Interviewer: The target is a cyclic nucleotide-binding domain-containing protein from the Bacteroidota/Chlorobiota group: MKNLQFDYFLNDENNVEIEFTEVVHEHCATKIYKKGTLISTAGETFHNILFVKKGLLRQYYIDEKGKESILHFAPENWLISDRASSCFHQPSMYDIEALEDTTVMVITPEIIEKISEKNPEFATFNQNLLHRHIHTLQKRITMLQAFTAEQRYLDFIKTYPDILMRVPQSMVASYLGITPETLSRVRRELVTKHKNASS

The starting design is an 85-residue minibinder: MSEELERALDEIRGATAEMISEYRVLQEEPDPEASAEAEEELKALKKRIDEAEKRRGEMPPKRARWLEIEGRPVQELIEKLKAER

Co-folded model of the target and the binder:
């Protein structure tokens, strides 16, 4: 089973095996986006689910003052969607941008319906993905409300080990709800702690 | 999976996070001796990752995939430190 999945790595779920990738490969188109492409912009309706084969996406909100608040990163084997937009027909509040040259599989609502008709177990799988997404969002709310900057950074490293070297530190700070200066201080303190514990 | 392998994988994950953090500190506060030490630590960590990879069949698929993900940034850091010398 190649390209096993998104929630599988994020949520440390123990018992759900993902066969999603092979079925998706049979039914879904591949698209390539150049670095810097806005795949979707706020105010548009975004119906698709994007599965990242290679590259990196972000999903973010821009307020009236132009401040960016990052909701989600999607490196390889991650999904991006806008369920409020696709399910409730609301204009999206978010931009989706390629941070690198990115190859995705495009999962349309029509393809989901087709797959579900041929594979009754897929509806259960899709429902479980939604439950995992809810869990991830609950954890993120708790992080932003109750974690220290150090705890947020350590949790980020565990969640996104492969993108720390791939994005500007200002984006990491934005995702964590801290300043870039705080992020640098936390890093220096953690490096000092680990060197002292190692000696 | 054995407790010994599980511990080794957890240690690899922790060490990878530590080295990424150290690299970012070195970018802000360059130190040639610390950079050389970091490069050697990363090479040792890469060896540990490669040894654990040989035991892929002894771990759940999720942990094996995690190990692949960790190998990428470790190799990139080695290359970046060499290039910055």

Where do they meet?

Designer: The binder's first and third helices lie against a mostly helical site. There the target offers nonpolar I157, P161, L164, M165 and V191, among charged residues such as K158, D162, R187 and R188. Every structure and outcome here comes from computed models of the pair, with nothing measured.

Interviewer: What does R24F+W66L do for the binder?

Designer: Predicted affinity is much higher. R24 hydrogen-bonds to the target's L164 backbone but sits near its positive R187. F24 rests against target L164, M165, Q169 and R187, plausibly replacing repulsion with nonpolar contact. L66 only grazes target P161, which tryptophan leans on. The swaps share the credit, and both carry forward.

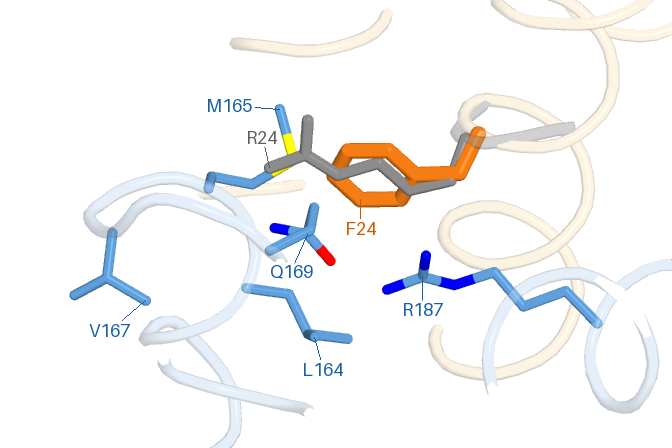
R24F is shown with target L164, M165, Q169 and R187, the old side chain gray, the new orange and the target blue. Only one of the repeated predictions is pictured each time, with dashes for its possible hydrogen bonds; the text goes by what most predictions agree on, which may be fewer bonds.

Interviewer: Building on that, what about S21Q+E28S?

Designer: It comes out behind. Q21 touches target Y153 and L190 but loses serine's hydrogen bond to Y153. S28 gives up glutamate's hydrogen bond to target S184 and salt bridge with R188. Either loss could matter.

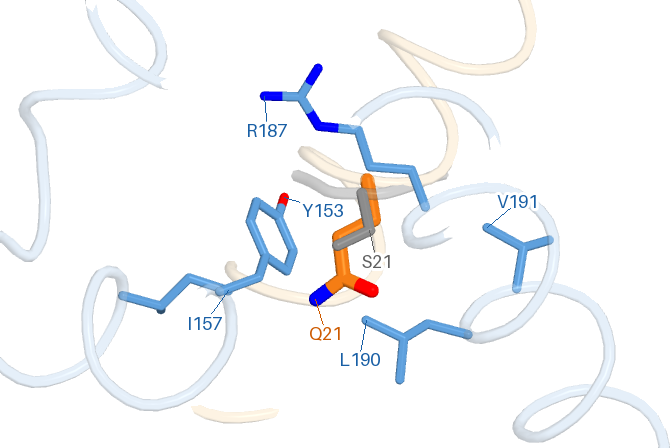
S21Q is shown with target Y153 and L190.

Interviewer: And E22L+K62M?

Designer: Predicted binding is essentially unchanged, so neither is kept. L22 still touches target V191 but cannot form the salt bridge with K195. M62 exchanges contacts with target E13, N15 and E17 for Y8 and N11.

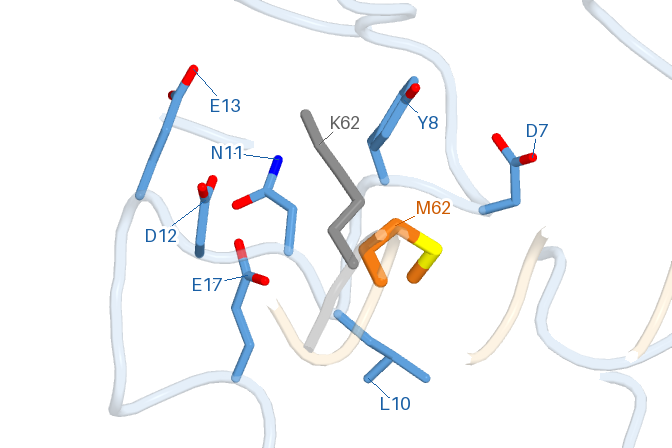
K62M appears beside target Y8, N11, E13 and E17.

Interviewer: How does Y23W+L77F fare?

Designer: It is expected to reduce affinity. Both positions touch target M165 before and after, so the larger rings find no new partner. Binder K62 trades target N15 for a salt bridge with D12. These contacts don't clearly explain the decline.

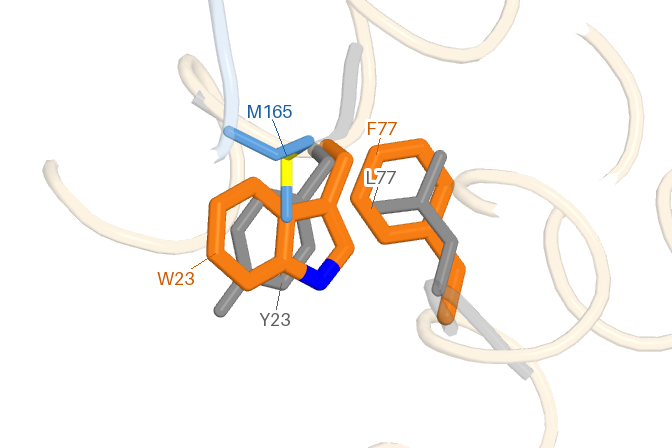
Y23W and L77F are drawn with target M165.

Interviewer: What happens with E28Y+L66I?

Designer: Predicted affinity is much lower. Tyrosine loses the links to target S184 and R188 without a steady replacement, while position 66 goes from grazing target P161 to grazing F9. Why the drop is so large is unclear.

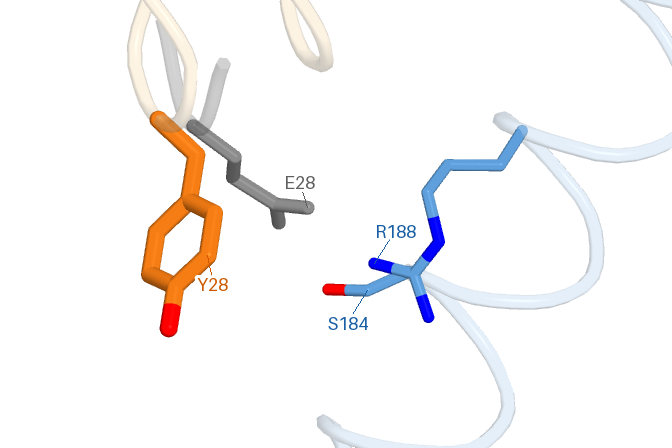
E28Y is shown with target S184 and R188.

Interviewer: What about A17Q+I20R?

Designer: This step is predicted to be deleterious. Q17 touches target I157, as alanine does. R20 hydrogen-bonds to the target's P161 backbone but abandons isoleucine's contact with L164. Long polar side chains may suit this nonpolar patch poorly.

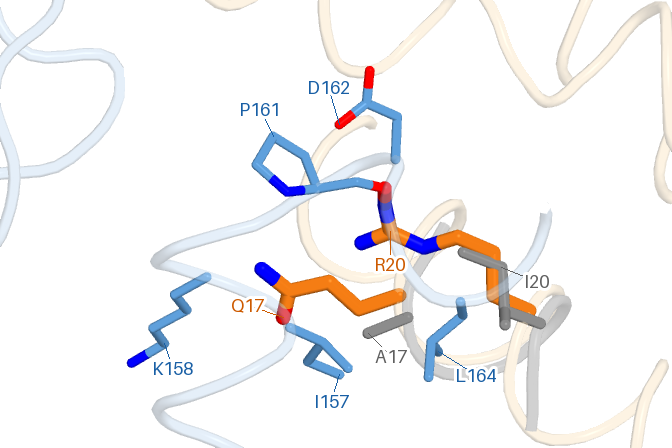
A17Q and I20R appear with target I157, P161 and L164.

Interviewer: And V25Q+K62Y?

Designer: Predicted binding is reduced. Valine nestles against target R187, R188 and V191, whereas glutamine misses R187. Y62 replaces lysine's contacts, hydrogen bonds included, with target Y8. Binder E28 also loses its salt bridge, leaving several possible causes.

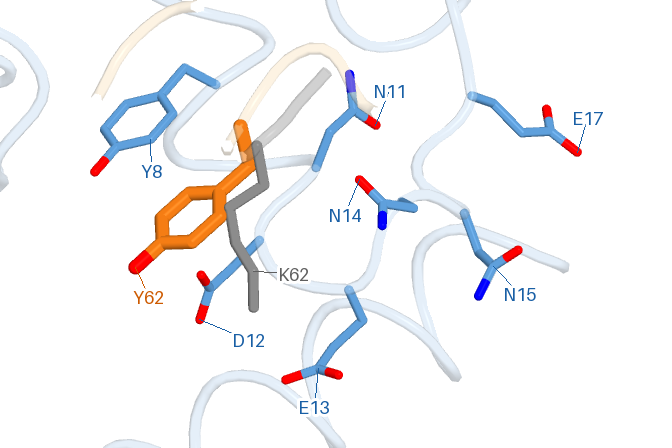
K62Y is drawn beside target Y8, E13, N15 and E17.

Interviewer: Where does V25I+K80M land?

Designer: Behind the best design so far in the prediction. I25 keeps valine's partners, and M80, like lysine, touches target M165. Elsewhere, binder E22 loses target V191, and binder K62 loses target N15.

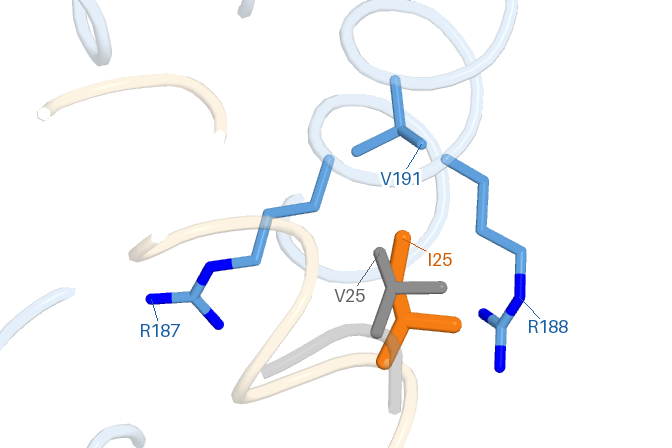
V25I is shown with target R187, R188 and V191.

Interviewer: What does Y23L+R65D do?

Designer: It is expected to reduce affinity sharply. L23 loses tyrosine's contact with target M165. Binder R65 forms salt bridges with target D7 and E17, while aspartate merely brushes target L4. Reversing the charge near those acids is plausibly costly, though either swap could contribute.

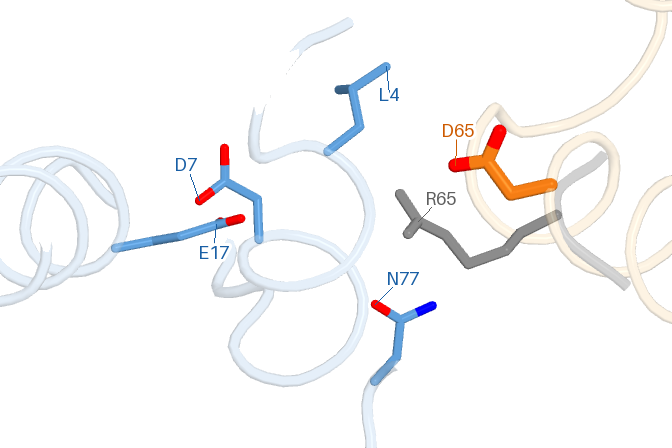
R65D appears with target L4, D7 and E17.

Interviewer: And V25I+A34Q?

Designer: Predicted affinity is lower. Position 34, on the binder's second helix, makes no lasting target contact either way. I25 keeps its partners, but binder E22 and K62 lose the same contacts as with V25I+K80M. The repeat suggests that isoleucine's extra carbon fits poorly.

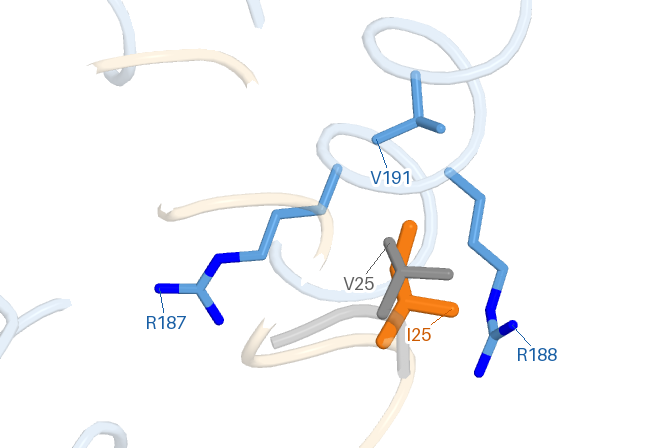
V25I is drawn among target R187, R188 and V191.

Interviewer: How about K62N+P73V?

Designer: Predicted binding is improved, making this the best design so far. N62 hydrogen-bonds to target N15, in place of lysine's bonds to E13 and E17. V73 settles against target D162, which proline only skims. Removing proline may also steady the third helix, but neither swap is assessed alone.

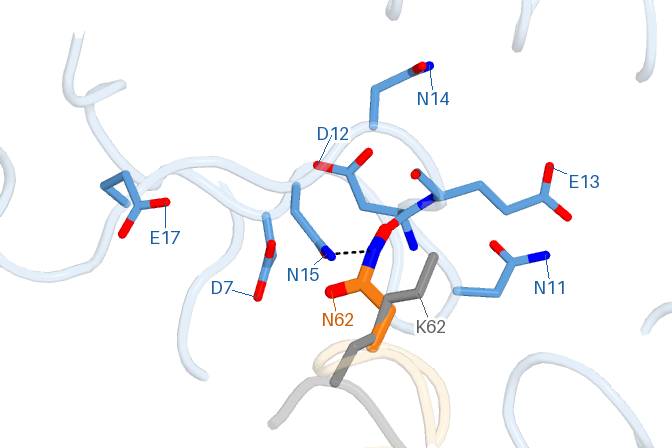
K62N is shown with target E13, N15 and E17.

Interviewer: From there, what about S21N+N62K?

Designer: It comes out behind in the prediction. N21 keeps the hydrogen bond to target Y153 and adds contact with L190. The restored lysine touches target D7 and N11, without the bond to N15. That loss, or extra bulk at 21, could be responsible.

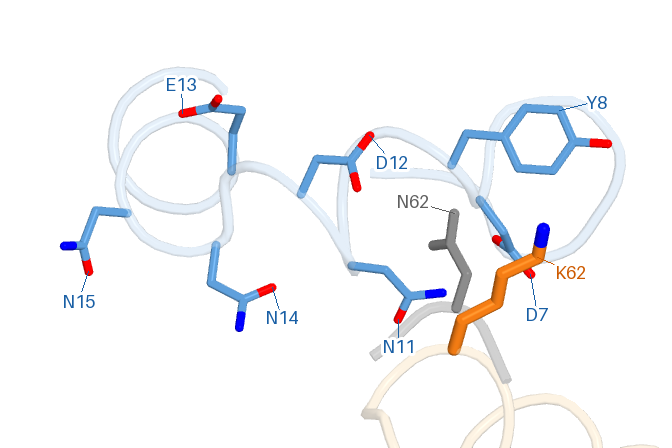
N62K appears beside target D7, N11 and N15.

Interviewer: And E18Q+E29R?

Designer: The pair is predicted to be neutral and isn't kept. Q18 stays against target H194 but loses the hydrogen bond. In a binder loop, R29 puts positive charge near target R188, which glutamate hardly reaches, with no evident net cost.

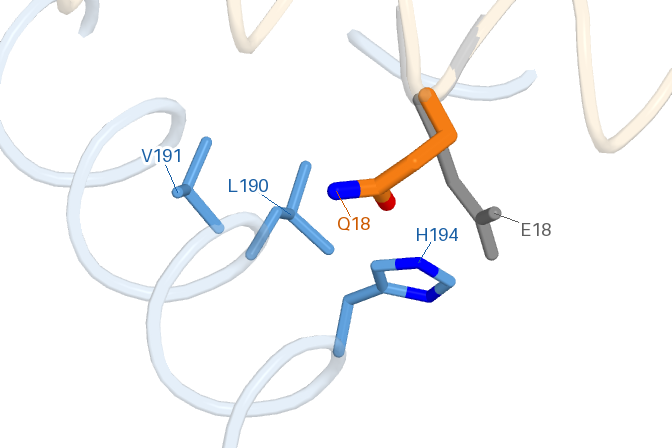
E18Q is drawn with target V191 and H194.

Interviewer: What comes of E28D+E29Q?

Designer: Predicted affinity stays about level, so the design stands. The shorter aspartate loses the bonds to target S184 and R188, and position 29 grazes R188 either way. Those bonds therefore seem dispensable here.

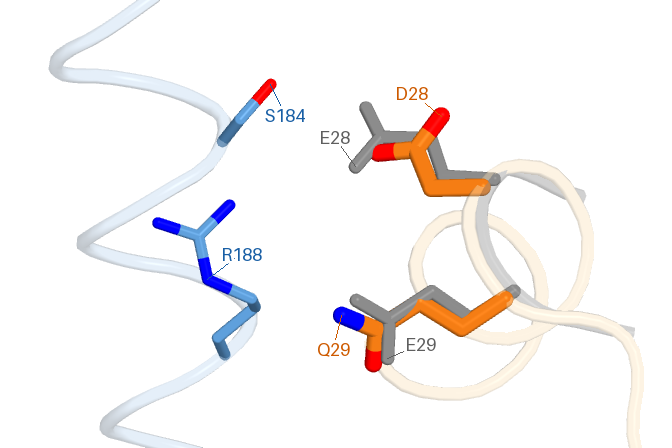
E28D and E29Q are shown with target S184 and R188.

Interviewer: What about E28L+I69E?

Designer: Predicted binding is about the same, and neither carries forward. Leucine also forfeits the bonds to target S184 and R188. E69 retains isoleucine's contact with target D162 but not P161, and binder V73 shifts from target D162 to M165.

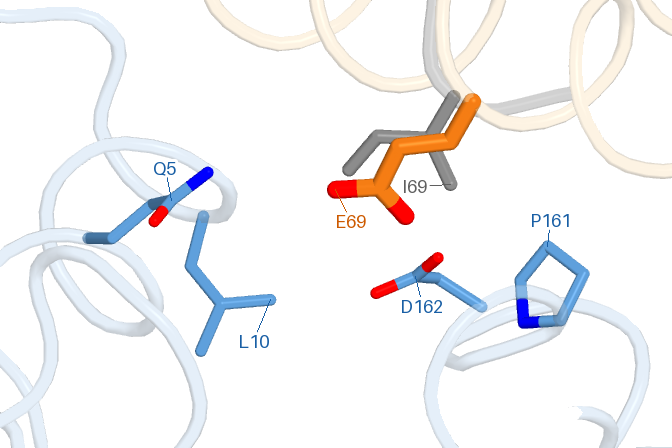
I69E appears with target P161 and D162.

Interviewer: And G14D+I69E?

Designer: This step is expected to enhance affinity, and both swaps join the best design so far. Glycine has no steady partner, whereas D14 forms a salt bridge with target K158. Binder E69 and V73 behave as in the previous step. The new charge pair is a plausible explanation, although G14D isn't assessed alone.

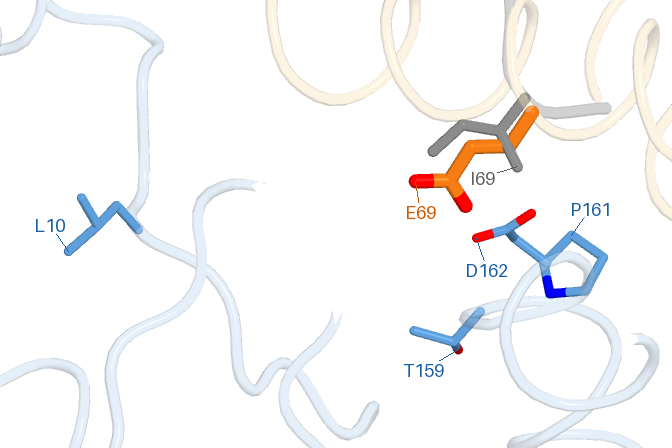
I69E is drawn with target T159, P161 and D162.

Interviewer: On that design, what does A17I+E28L do?

Designer: It is predicted to be strongly deleterious. I17 touches target I157 and K158, as alanine does, and L28 again loses glutamate's bonds. Binder D14 loses its salt bridge, and binder V25 loses target V191. Since E28L appears in an earlier neutral pair, crowding at 17 is a reasonable but unproven explanation.

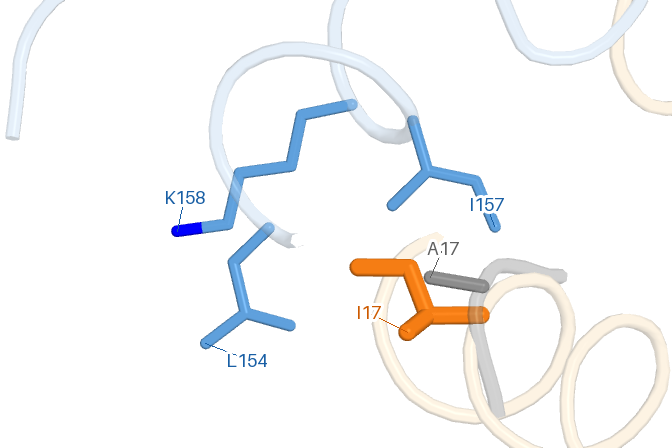
A17I is shown with target L154, I157 and K158.

Interviewer: How does E22Q+E29Y compare?

Designer: It comes out roughly even in the prediction and isn't adopted. Q22 preserves the contact with target V191. Y29 lies more fully against target R188 than glutamate does, without apparent benefit.

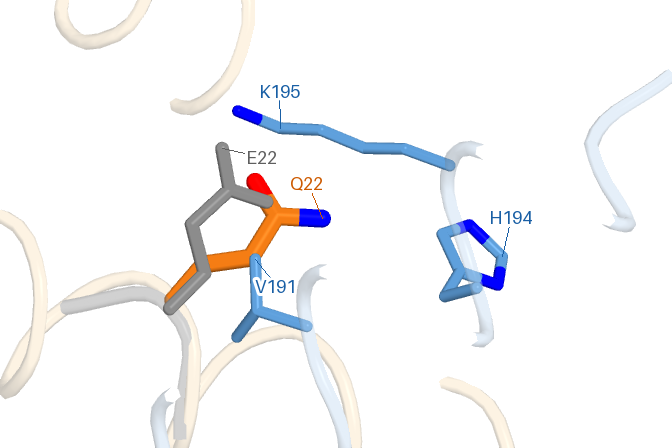
E22Q appears beside target V191, H194 and K195.

Interviewer: Which design is best overall?

Designer: The one carrying R24F+W66L+K62N+P73V+G14D+I69E. Its predicted affinity is far higher than the starting design's, and its interface is modelled with confidence. Its sequence is: MSEELERALDEIRDATAEMISEYFVLQEEPDPEASAEAEEELKALKKRIDEAEKRRGEMPPNRARLLEEEGRVVQELIEKLKAER

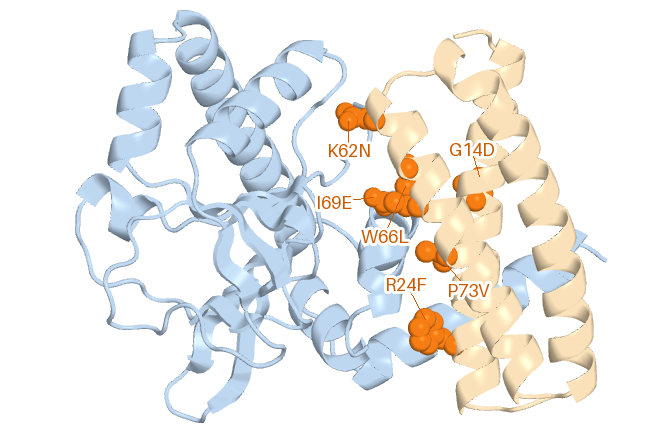
The whole final complex shows the target in pale blue and the binder in pale orange, with side chains that differ from the start as orange spheres.

Interviewer: What does this target want from a binder?

Designer: The predictions favor a closely fitted, nonpolar face on the first helix: phenylalanine at 24 against target L164, M165 and R187, isoleucine at 20, valine at 25 and a small alanine at 17. Around it, they favor serine at 21 bonding to target Y153 and aspartate at 14 opposite target K158. Glutamate at 28 reaches target S184 and R188 but sometimes looks replaceable, and positions 18, 22 and 29 appear tolerant.

On the third helix, they favor valine at 73 and leucine at 77 against target M165, leucine at 66 beside target P161, asparagine at 62 and arginine at 65.

They argue against extra bulk at 17, 21 and 25, arginine at 20 or 24, aspartate at 65, and larger rings at 23 and 77. Because the swaps come in pairs, each preference at a single position remains an inference.